# Fitting a helical minibinder to the strands of an AsmA family protein

An exposed strand edge poses a mixed chemical problem: its backbone needs hydrogen-bond partners, while the greasy side chains beside it need cover from water. Here a 78-residue minibinder lays two helices against such a site on an AsmA family protein. The structures are computed rather than measured, as is every judgment of whether a swap strengthens, weakens or preserves binding.

Target sequence: MNMTVGDLQFSFVGGKLTLKYASVSFNAGTFPNSLNGNLQVTPEDGVSLTSSEDDIKAAAKKKIQALIAEVPAKTTEV

Starting binder: DSMIRSWQNALTRFERKARAEPELRALIVLGIRFVMRMLAVRIEEVGDRDPDRRARLIRAYRRARRLLRKVQRMVAAQ

Co-folded model of the target and the binder:
Amino acid sequence: MNMTVGDLQFSFVGGKLTLKYASVSFNAGTFPNSLNGNLQVTPEDGVSLTSSEDDIKAAAKKKIQALIAEVPAKTTEV
Amino acid sequence: DSMIRSWQNALTRFERKARAEPELRALIVLGIRFVMRMLAVRIEEVGDRDPDRRARLIRAYRRARRLLRKVQRMVAAQ
Repeated sequence: MNMTVGDLQFSFVGGKLTLKYASVSFNAGTFPNSLNGNLQVTPEDGVSLTSSEDDIKAAAKKKIQALIAEVPAKTTEV
Repeated sequence: DSMIRSWQNALTRFERKARAEPELRALIVLGIRFVMRMLAVRIEEVGDRDPDRRARLIRAYRRARRLLRKVQRMVAAQ
């Protein structure tokens, strides 16, 4: 899976500087079964100012896997 | 490019905060280093394929490095 870190957003909440989110774009799968997408990773996903790019990509991969596993077979409209 | 603009805006906010809130300077150093790491990876990824984009990334990296040195001097003067 190919992933690219994009936009970075920072927050100065509570007298602290934190990484609010990092945007990650991804390409998954092999022809003819491929998938493209975007998501954001946040401190709740374990990323911080001390994270490497590889750490951010690993957090994004885990989040993608969790999101896919939680998609109902029917519809996401509730 | 929205990503380069986003990272440049972050550097502007870091500079303003370092002047206004001395207690944040150590955290701001971490933030600048984080942005520099992301820039370094992106410069390597672009290579020679997109000279204009590479030049913009290098300028952002050099700006970040200058700001890092400036904030480190502010910390040393405390």

Each mutant is compared with the parent sequence, the best design so far. All swaps are in the binder.

## The central hydrophobic patch and its borders

Is the R13F/F34T mutant predicted to bind less well than the parent sequence? In helix 1, binder R13 hydrogen-bonds to the backbone of target F10 and rests against target F12. In helix 2, binder F34 nestles among target L8, F10, L19, L49 and I56.

Prediction: Yes, far weaker binding is expected. No reliable bound arrangement emerges. Phenylalanine cannot supply arginine's hydrogen bond, and threonine covers much less than an aromatic ring, so either swap could be responsible.

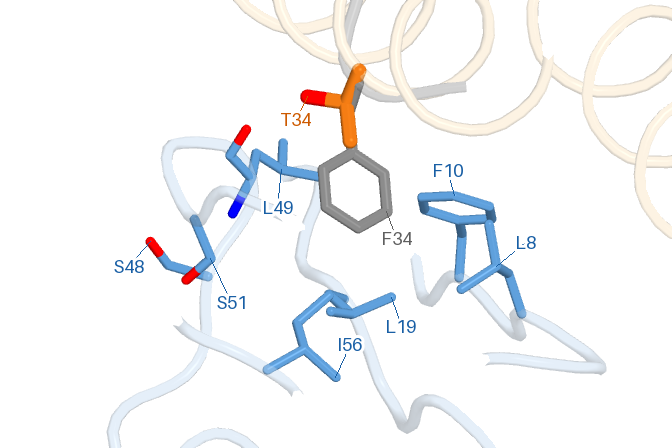
F34T laid onto the parent's pose near target L8, F10, L19, L49 and I56, with the old side chain gray, the new one orange and target residues blue. The close-ups each come from a single predicted structure, whose polar contacts are dashed; a bond that most other predictions lack is treated as absent in the text.

Is L30V expected to enhance affinity, reduce it or leave it alone? Binder L30, in helix 2, leans on target loop residue L49.

Prediction: Affinity-enhancing, and L30V joins the parent sequence. Valine keeps the L49 contact, while binder I28 now meets target F12. The shorter side chain may let the helix settle more comfortably.

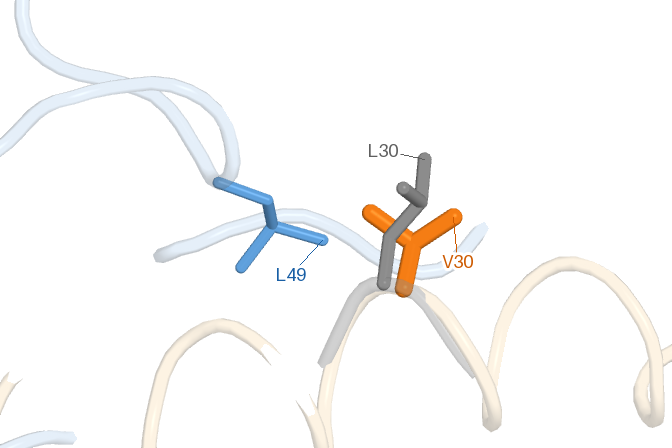
L30V beside target L49.

How would you describe the predicted impact of F14I on binding? Binder F14, in helix 1, sits against target F10, F12 and L17.

Prediction: Strongly negative, most likely. The mutant cannot be placed on the target with confidence. Isoleucine is hydrophobic too, but its branched shape probably cannot replace a flat ring against two target phenylalanines.

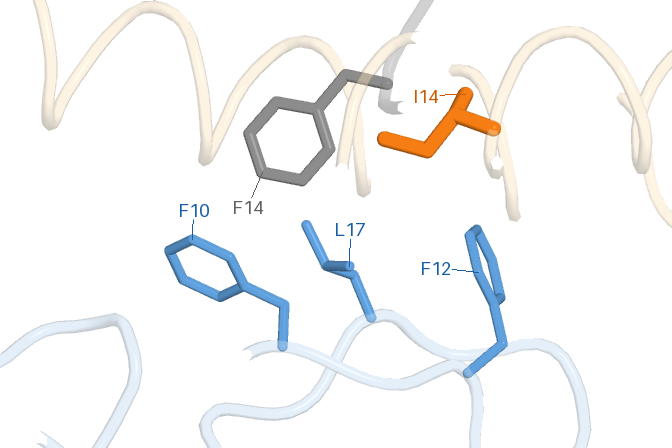
F14I with target F10, F12 and L17.

Where does A10H stand relative to the parent sequence? The methyl group of binder A10, in helix 1, touches target F10.

Prediction: Behind it. Histidine contacts target Q9 and F10 and hydrogen-bonds to the backbone of target L8. However, binder S6 loses its own bond to that backbone and its contact with target D7, and binder M3 leaves target G6. The added bulk may lever away the start of the helix.

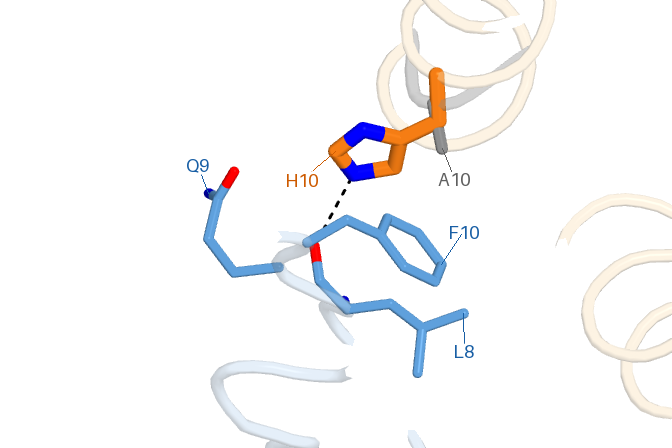
A10H with target L8, Q9 and F10.

## Around the target's F12 and L17

Is L27S expected to let the binder engage the target more strongly? Binder L27, in helix 2, lies against target K16.

Prediction: Yes, stronger binding is expected, and L27S is carried forward. Serine touches target K16 and L17 and hydrogen-bonds to the L17 backbone. Binder L24 also reaches target K16, although binder S6 loses its contact with target D7 and its bond to target L8. Either the smaller size or the hydroxyl could suit this strand.

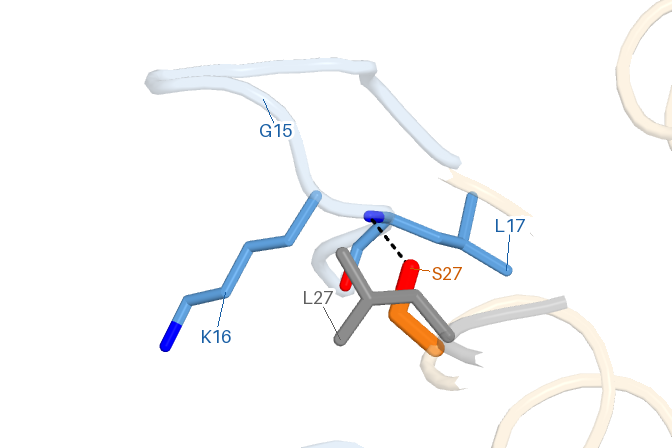
L27S with target G15, K16 and L17.

Is weaker binding expected from K17R? Binder K17, in helix 1, rests on target F12.

Prediction: No, comparable binding is anticipated, and the parent sequence stays. Arginine makes the same contact, plausibly because both residues offer the ring a long, positively charged side chain.

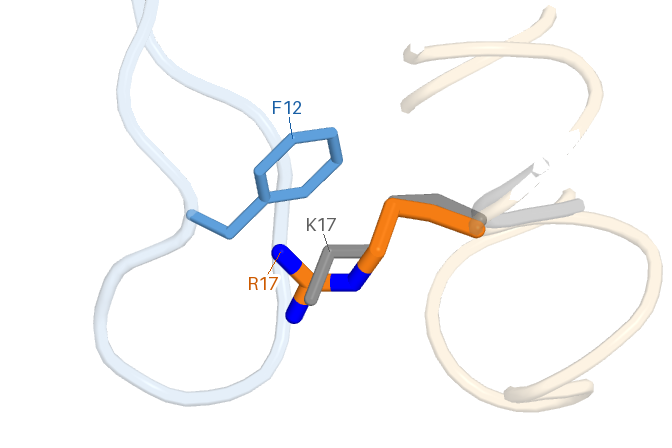
K17R beside target F12.

## The core and the neighbouring target helix

How should the F14H/M38E mutant be classified for predicted affinity? Binder F14 contacts target F10, F12 and L17, while binder M38, in helix 2, meets E53 and I56 of the target's helix.

Prediction: Sharply affinity-reducing, with no dependable model of the complex. Histidine brings polarity to a greasy patch, and glutamate would put negative charge near target E53. Both could hurt, and this mutant does not separate them.

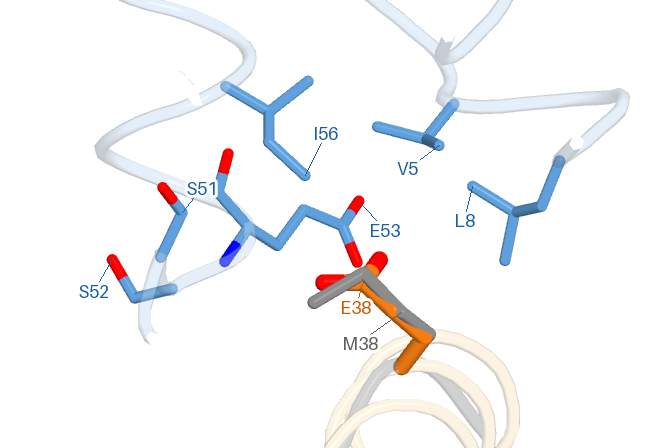
M38E laid onto the parent's pose, near target L8, S52, E53 and I56.

What impact does F14Y have? It adds a hydroxyl to the binder ring that faces target F10, F12 and L17.

Prediction: Very negative, most likely. Tyrosine keeps all three contacts, but binder M38 loses target I56, and binder E45 loses a salt bridge to target K57. Burying the hydroxyl may be costly, though the local contacts do not explain so large a drop.

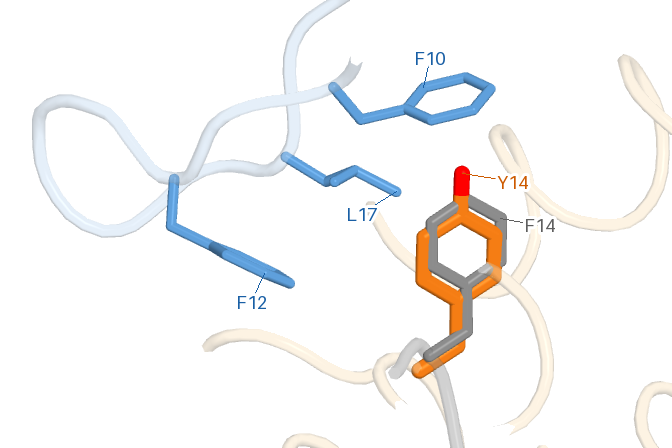
F14Y with target F10, F12 and L17.

Where does G31I place the binder relative to the parent sequence? Binder G31, in helix 2, only grazes target L17 and L49.

Prediction: Far behind, without a credible bound position. Glycine probably lets the helix approach closely, leaving no room for isoleucine. A residue with little contact need not mark an empty pocket.

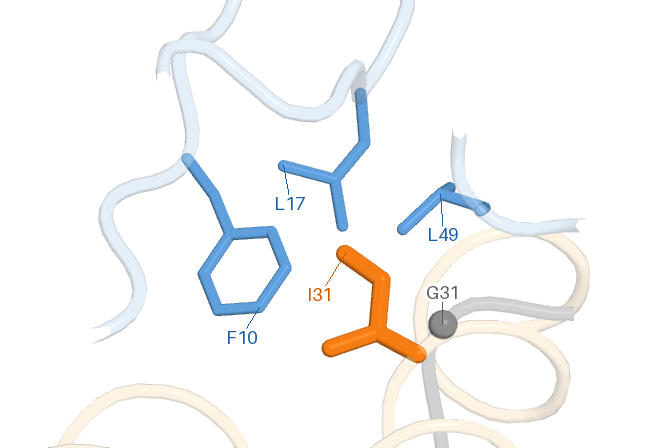
G31I with target F10, L17 and L49.

Is E45V expected to make the binder hold on more strongly? Binder E45, in helix 2, forms a salt bridge with target K57 but also lies near the negative charge of target E53.

Prediction: No, about as strongly, so the swap is not kept. Valine makes no lasting target contact, and binder R42 loses its hydrogen bond to the backbone of target V5. Relief of repulsion may offset the lost attractions.

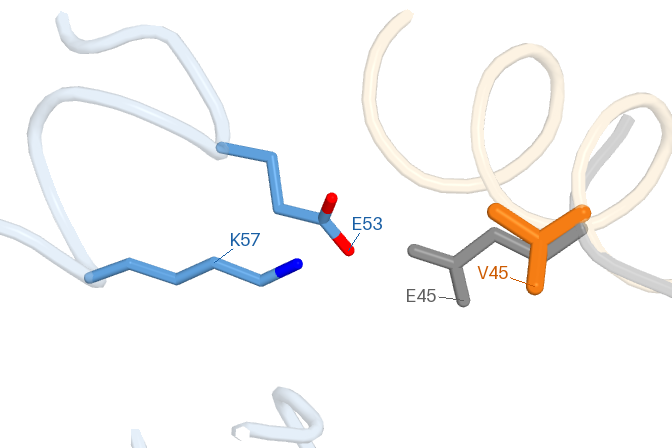
E45V with target E53 and K57.

## Along the strand from target V5 to F12

Is the W7T/V41G mutant predicted to bind less well? Binder W7, in helix 1, hydrogen-bonds to the backbone of target G6 and covers target L8. Binder V41, in helix 2, touches target E53.

Prediction: No, better binding is expected, and both swaps enter the parent sequence. Threonine merely brushes target L8, as glycine does target E53. Meanwhile binder S2 gains contact with target D7, including a hydrogen bond to its backbone, and binder M3 reaches target V5. Removing bulk may let the start of helix 1 lie closer, but neither swap can be credited alone.

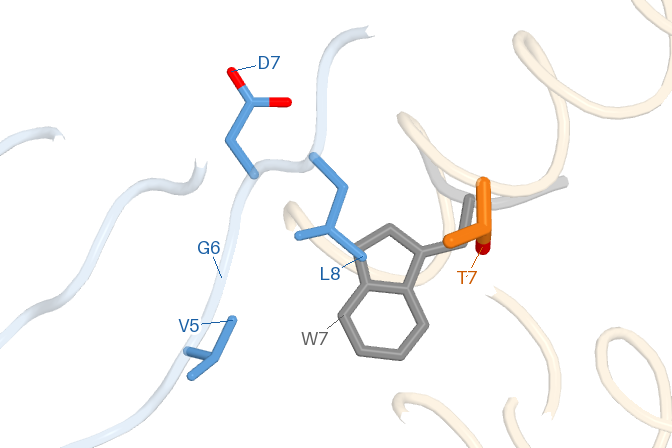
W7T with target V5, G6, D7 and L8.

Is M3S/F14L expected to be affinity-enhancing, affinity-reducing or neutral? Binder M3, early in helix 1, spans target V5, G6 and L8, and binder F14 meets target F10, F12 and L17.

Prediction: Affinity-reducing. Serine retains only target G6, and leucine only target L17. Binder S2 and S6 also lose contact with target D7. New links from binder M38 to target V5 and binder E45 to target T4 apparently cannot make up for thinner packing at one or both swapped positions.

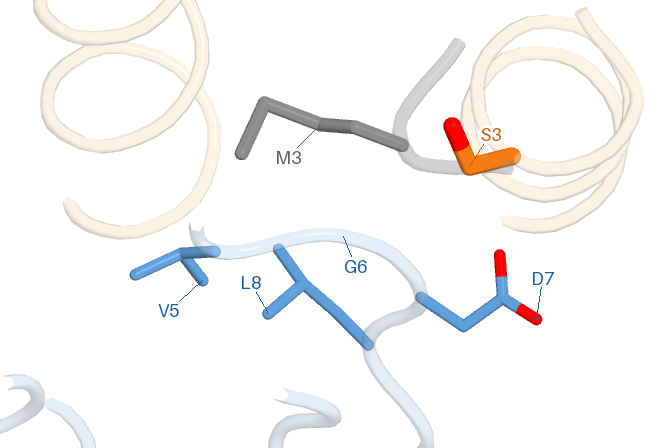
M3S with target V5, G6, D7 and L8.

## Near the loop at target G15

How would you describe the effect of L24F? Binder L24, early in helix 2, touches target F12, G15 and K16.

Prediction: Negligible, most likely, and leucine stays. Phenylalanine keeps the same partners, while binder E23 gains target G15 and binder I28 gains target L17. This rim seems to accommodate a ring without rewarding the extra contact.

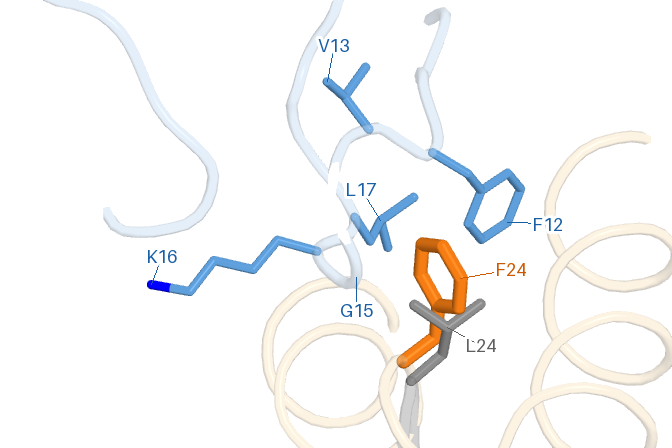
L24F with target F12, G15, K16 and L17.

Where does I28W stand against the parent sequence? Binder I28, in helix 2, contacts target F12.

Prediction: Behind it. Tryptophan reaches target F12 and L17, but binder R13 and F14 both lose target F12, and binder M3 loses target G6. The large indole probably crowds out its neighbours.

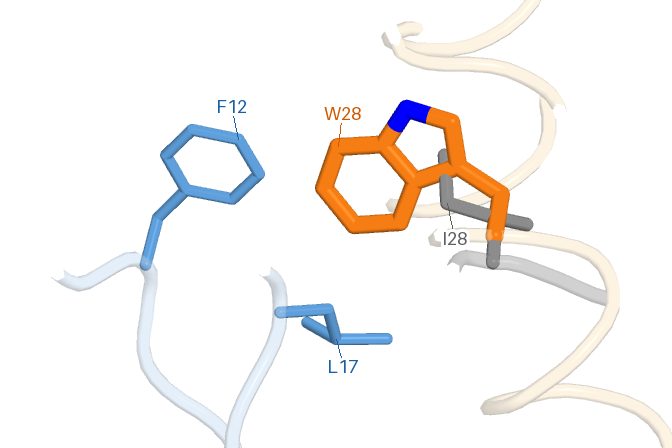
I28W with target F12 and L17.

Is S27A expected to let the binder engage more strongly? Binder S27 touches target K16 and L17 and hydrogen-bonds to the latter's backbone.

Prediction: No, about as strongly, and serine is retained. Alanine lacks the bond and only skims target L17, while binder L24 loses target K16 and binder M38 loses target I56. This suggests that the earlier gain from L27S owes more to removing leucine's bulk than to adding a hydrogen bond.

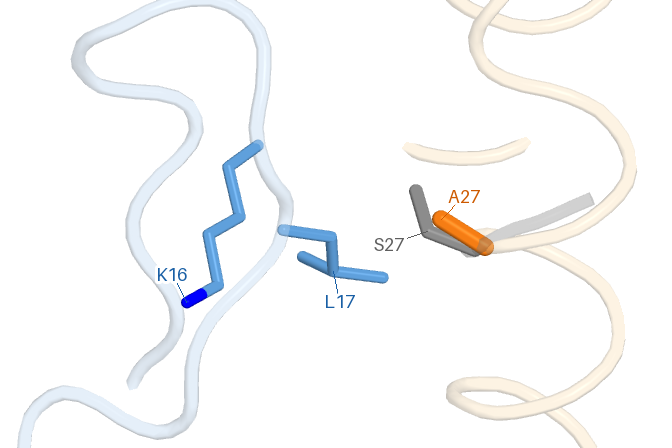
S27A with target K16 and L17.

Is E23Q expected to weaken binding? Binder E23, in helix 2, makes only glancing contact with target G15.

Prediction: No, similar binding is anticipated, and the parent sequence is unchanged. Glutamine is equally peripheral, so the charge here probably matters little.

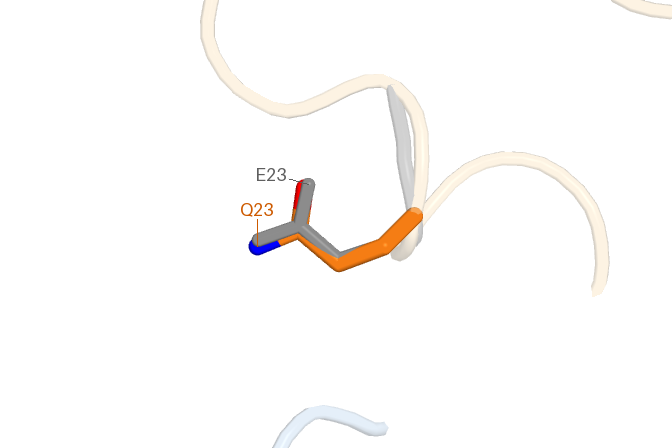
E23Q, with no target residue close enough to be drawn.

## The aromatic cluster and the loop at target L49

How should the F14W/R37S mutant be classified? Binder F14 lies against target F10, F12 and L17, and binder R37, in helix 2, hydrogen-bonds to the backbones of target L49 and S51.

Prediction: Neutral, and neither swap is adopted. Tryptophan keeps all three partners, whereas serine has no steady one. Binder M38 trades target S52 for V5, binder R13 loses its bond to target F10, and binder L24 loses target K16. Both swaps may be tolerated, or a gain from one may hide a loss from the other.

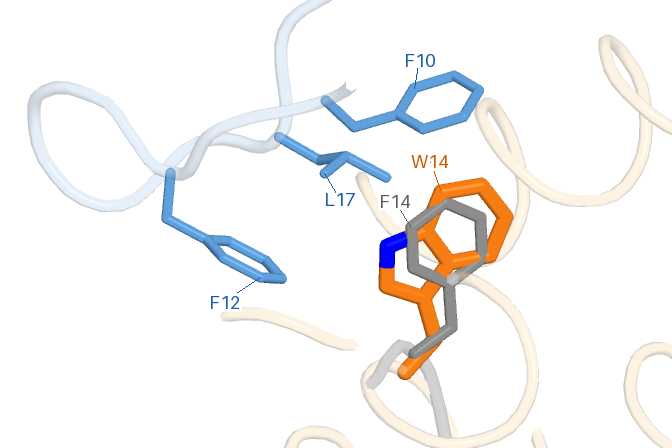
F14W with target F10, F12 and L17.

## The whole interface

The best design carries W7T, L27S, L30V and V41G. It is predicted to bind far better than the start, with a confidently modelled interface.

Final binder: DSMIRSTQNALTRFERKARAEPELRASIVVGIRFVMRMLAGRIEEVGDRDPDRRARLIRAYRRARRLLRKVQRMVAAQ

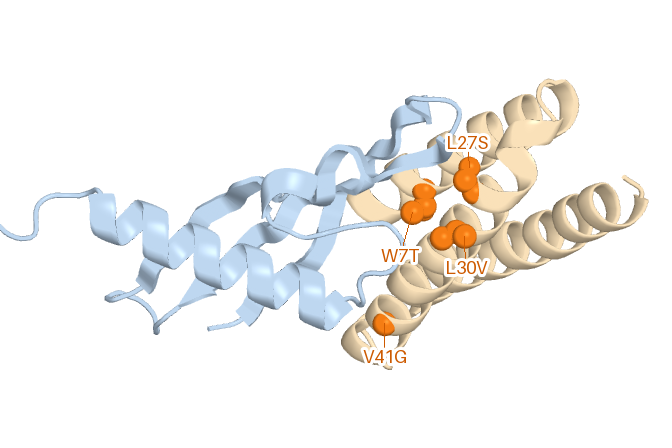
The final complex, with the target pale blue, the binder pale orange and side chains that differ from the start as orange spheres.

The predictions favor a hydrophobic core, with binder F14 against target F10, F12 and L17, and binder F34 and M38 covering the patch around target L8 and I56. At position 14, isoleucine and tyrosine fare badly, while tryptophan appears tolerated alongside R37S. Polar replacements at 34 and 38 look unfavorable, though each is seen only in a double mutant.

Around this core, binder S2, S6, R13, R37 and R42 offer hydrogen bonds to the target backbone, although not every bond appears essential. Binder positions 17, 23, 24 and 45 tolerate the swaps tried.

Where the helices approach the target, the predictions favor modest size: alanine at 10, serine or alanine at 27, valine at 30, glycine at 31, and threonine at 7 together with glycine at 41. They disfavor added bulk at 10, 28 and 31, even when the larger side chain makes new contacts of its own.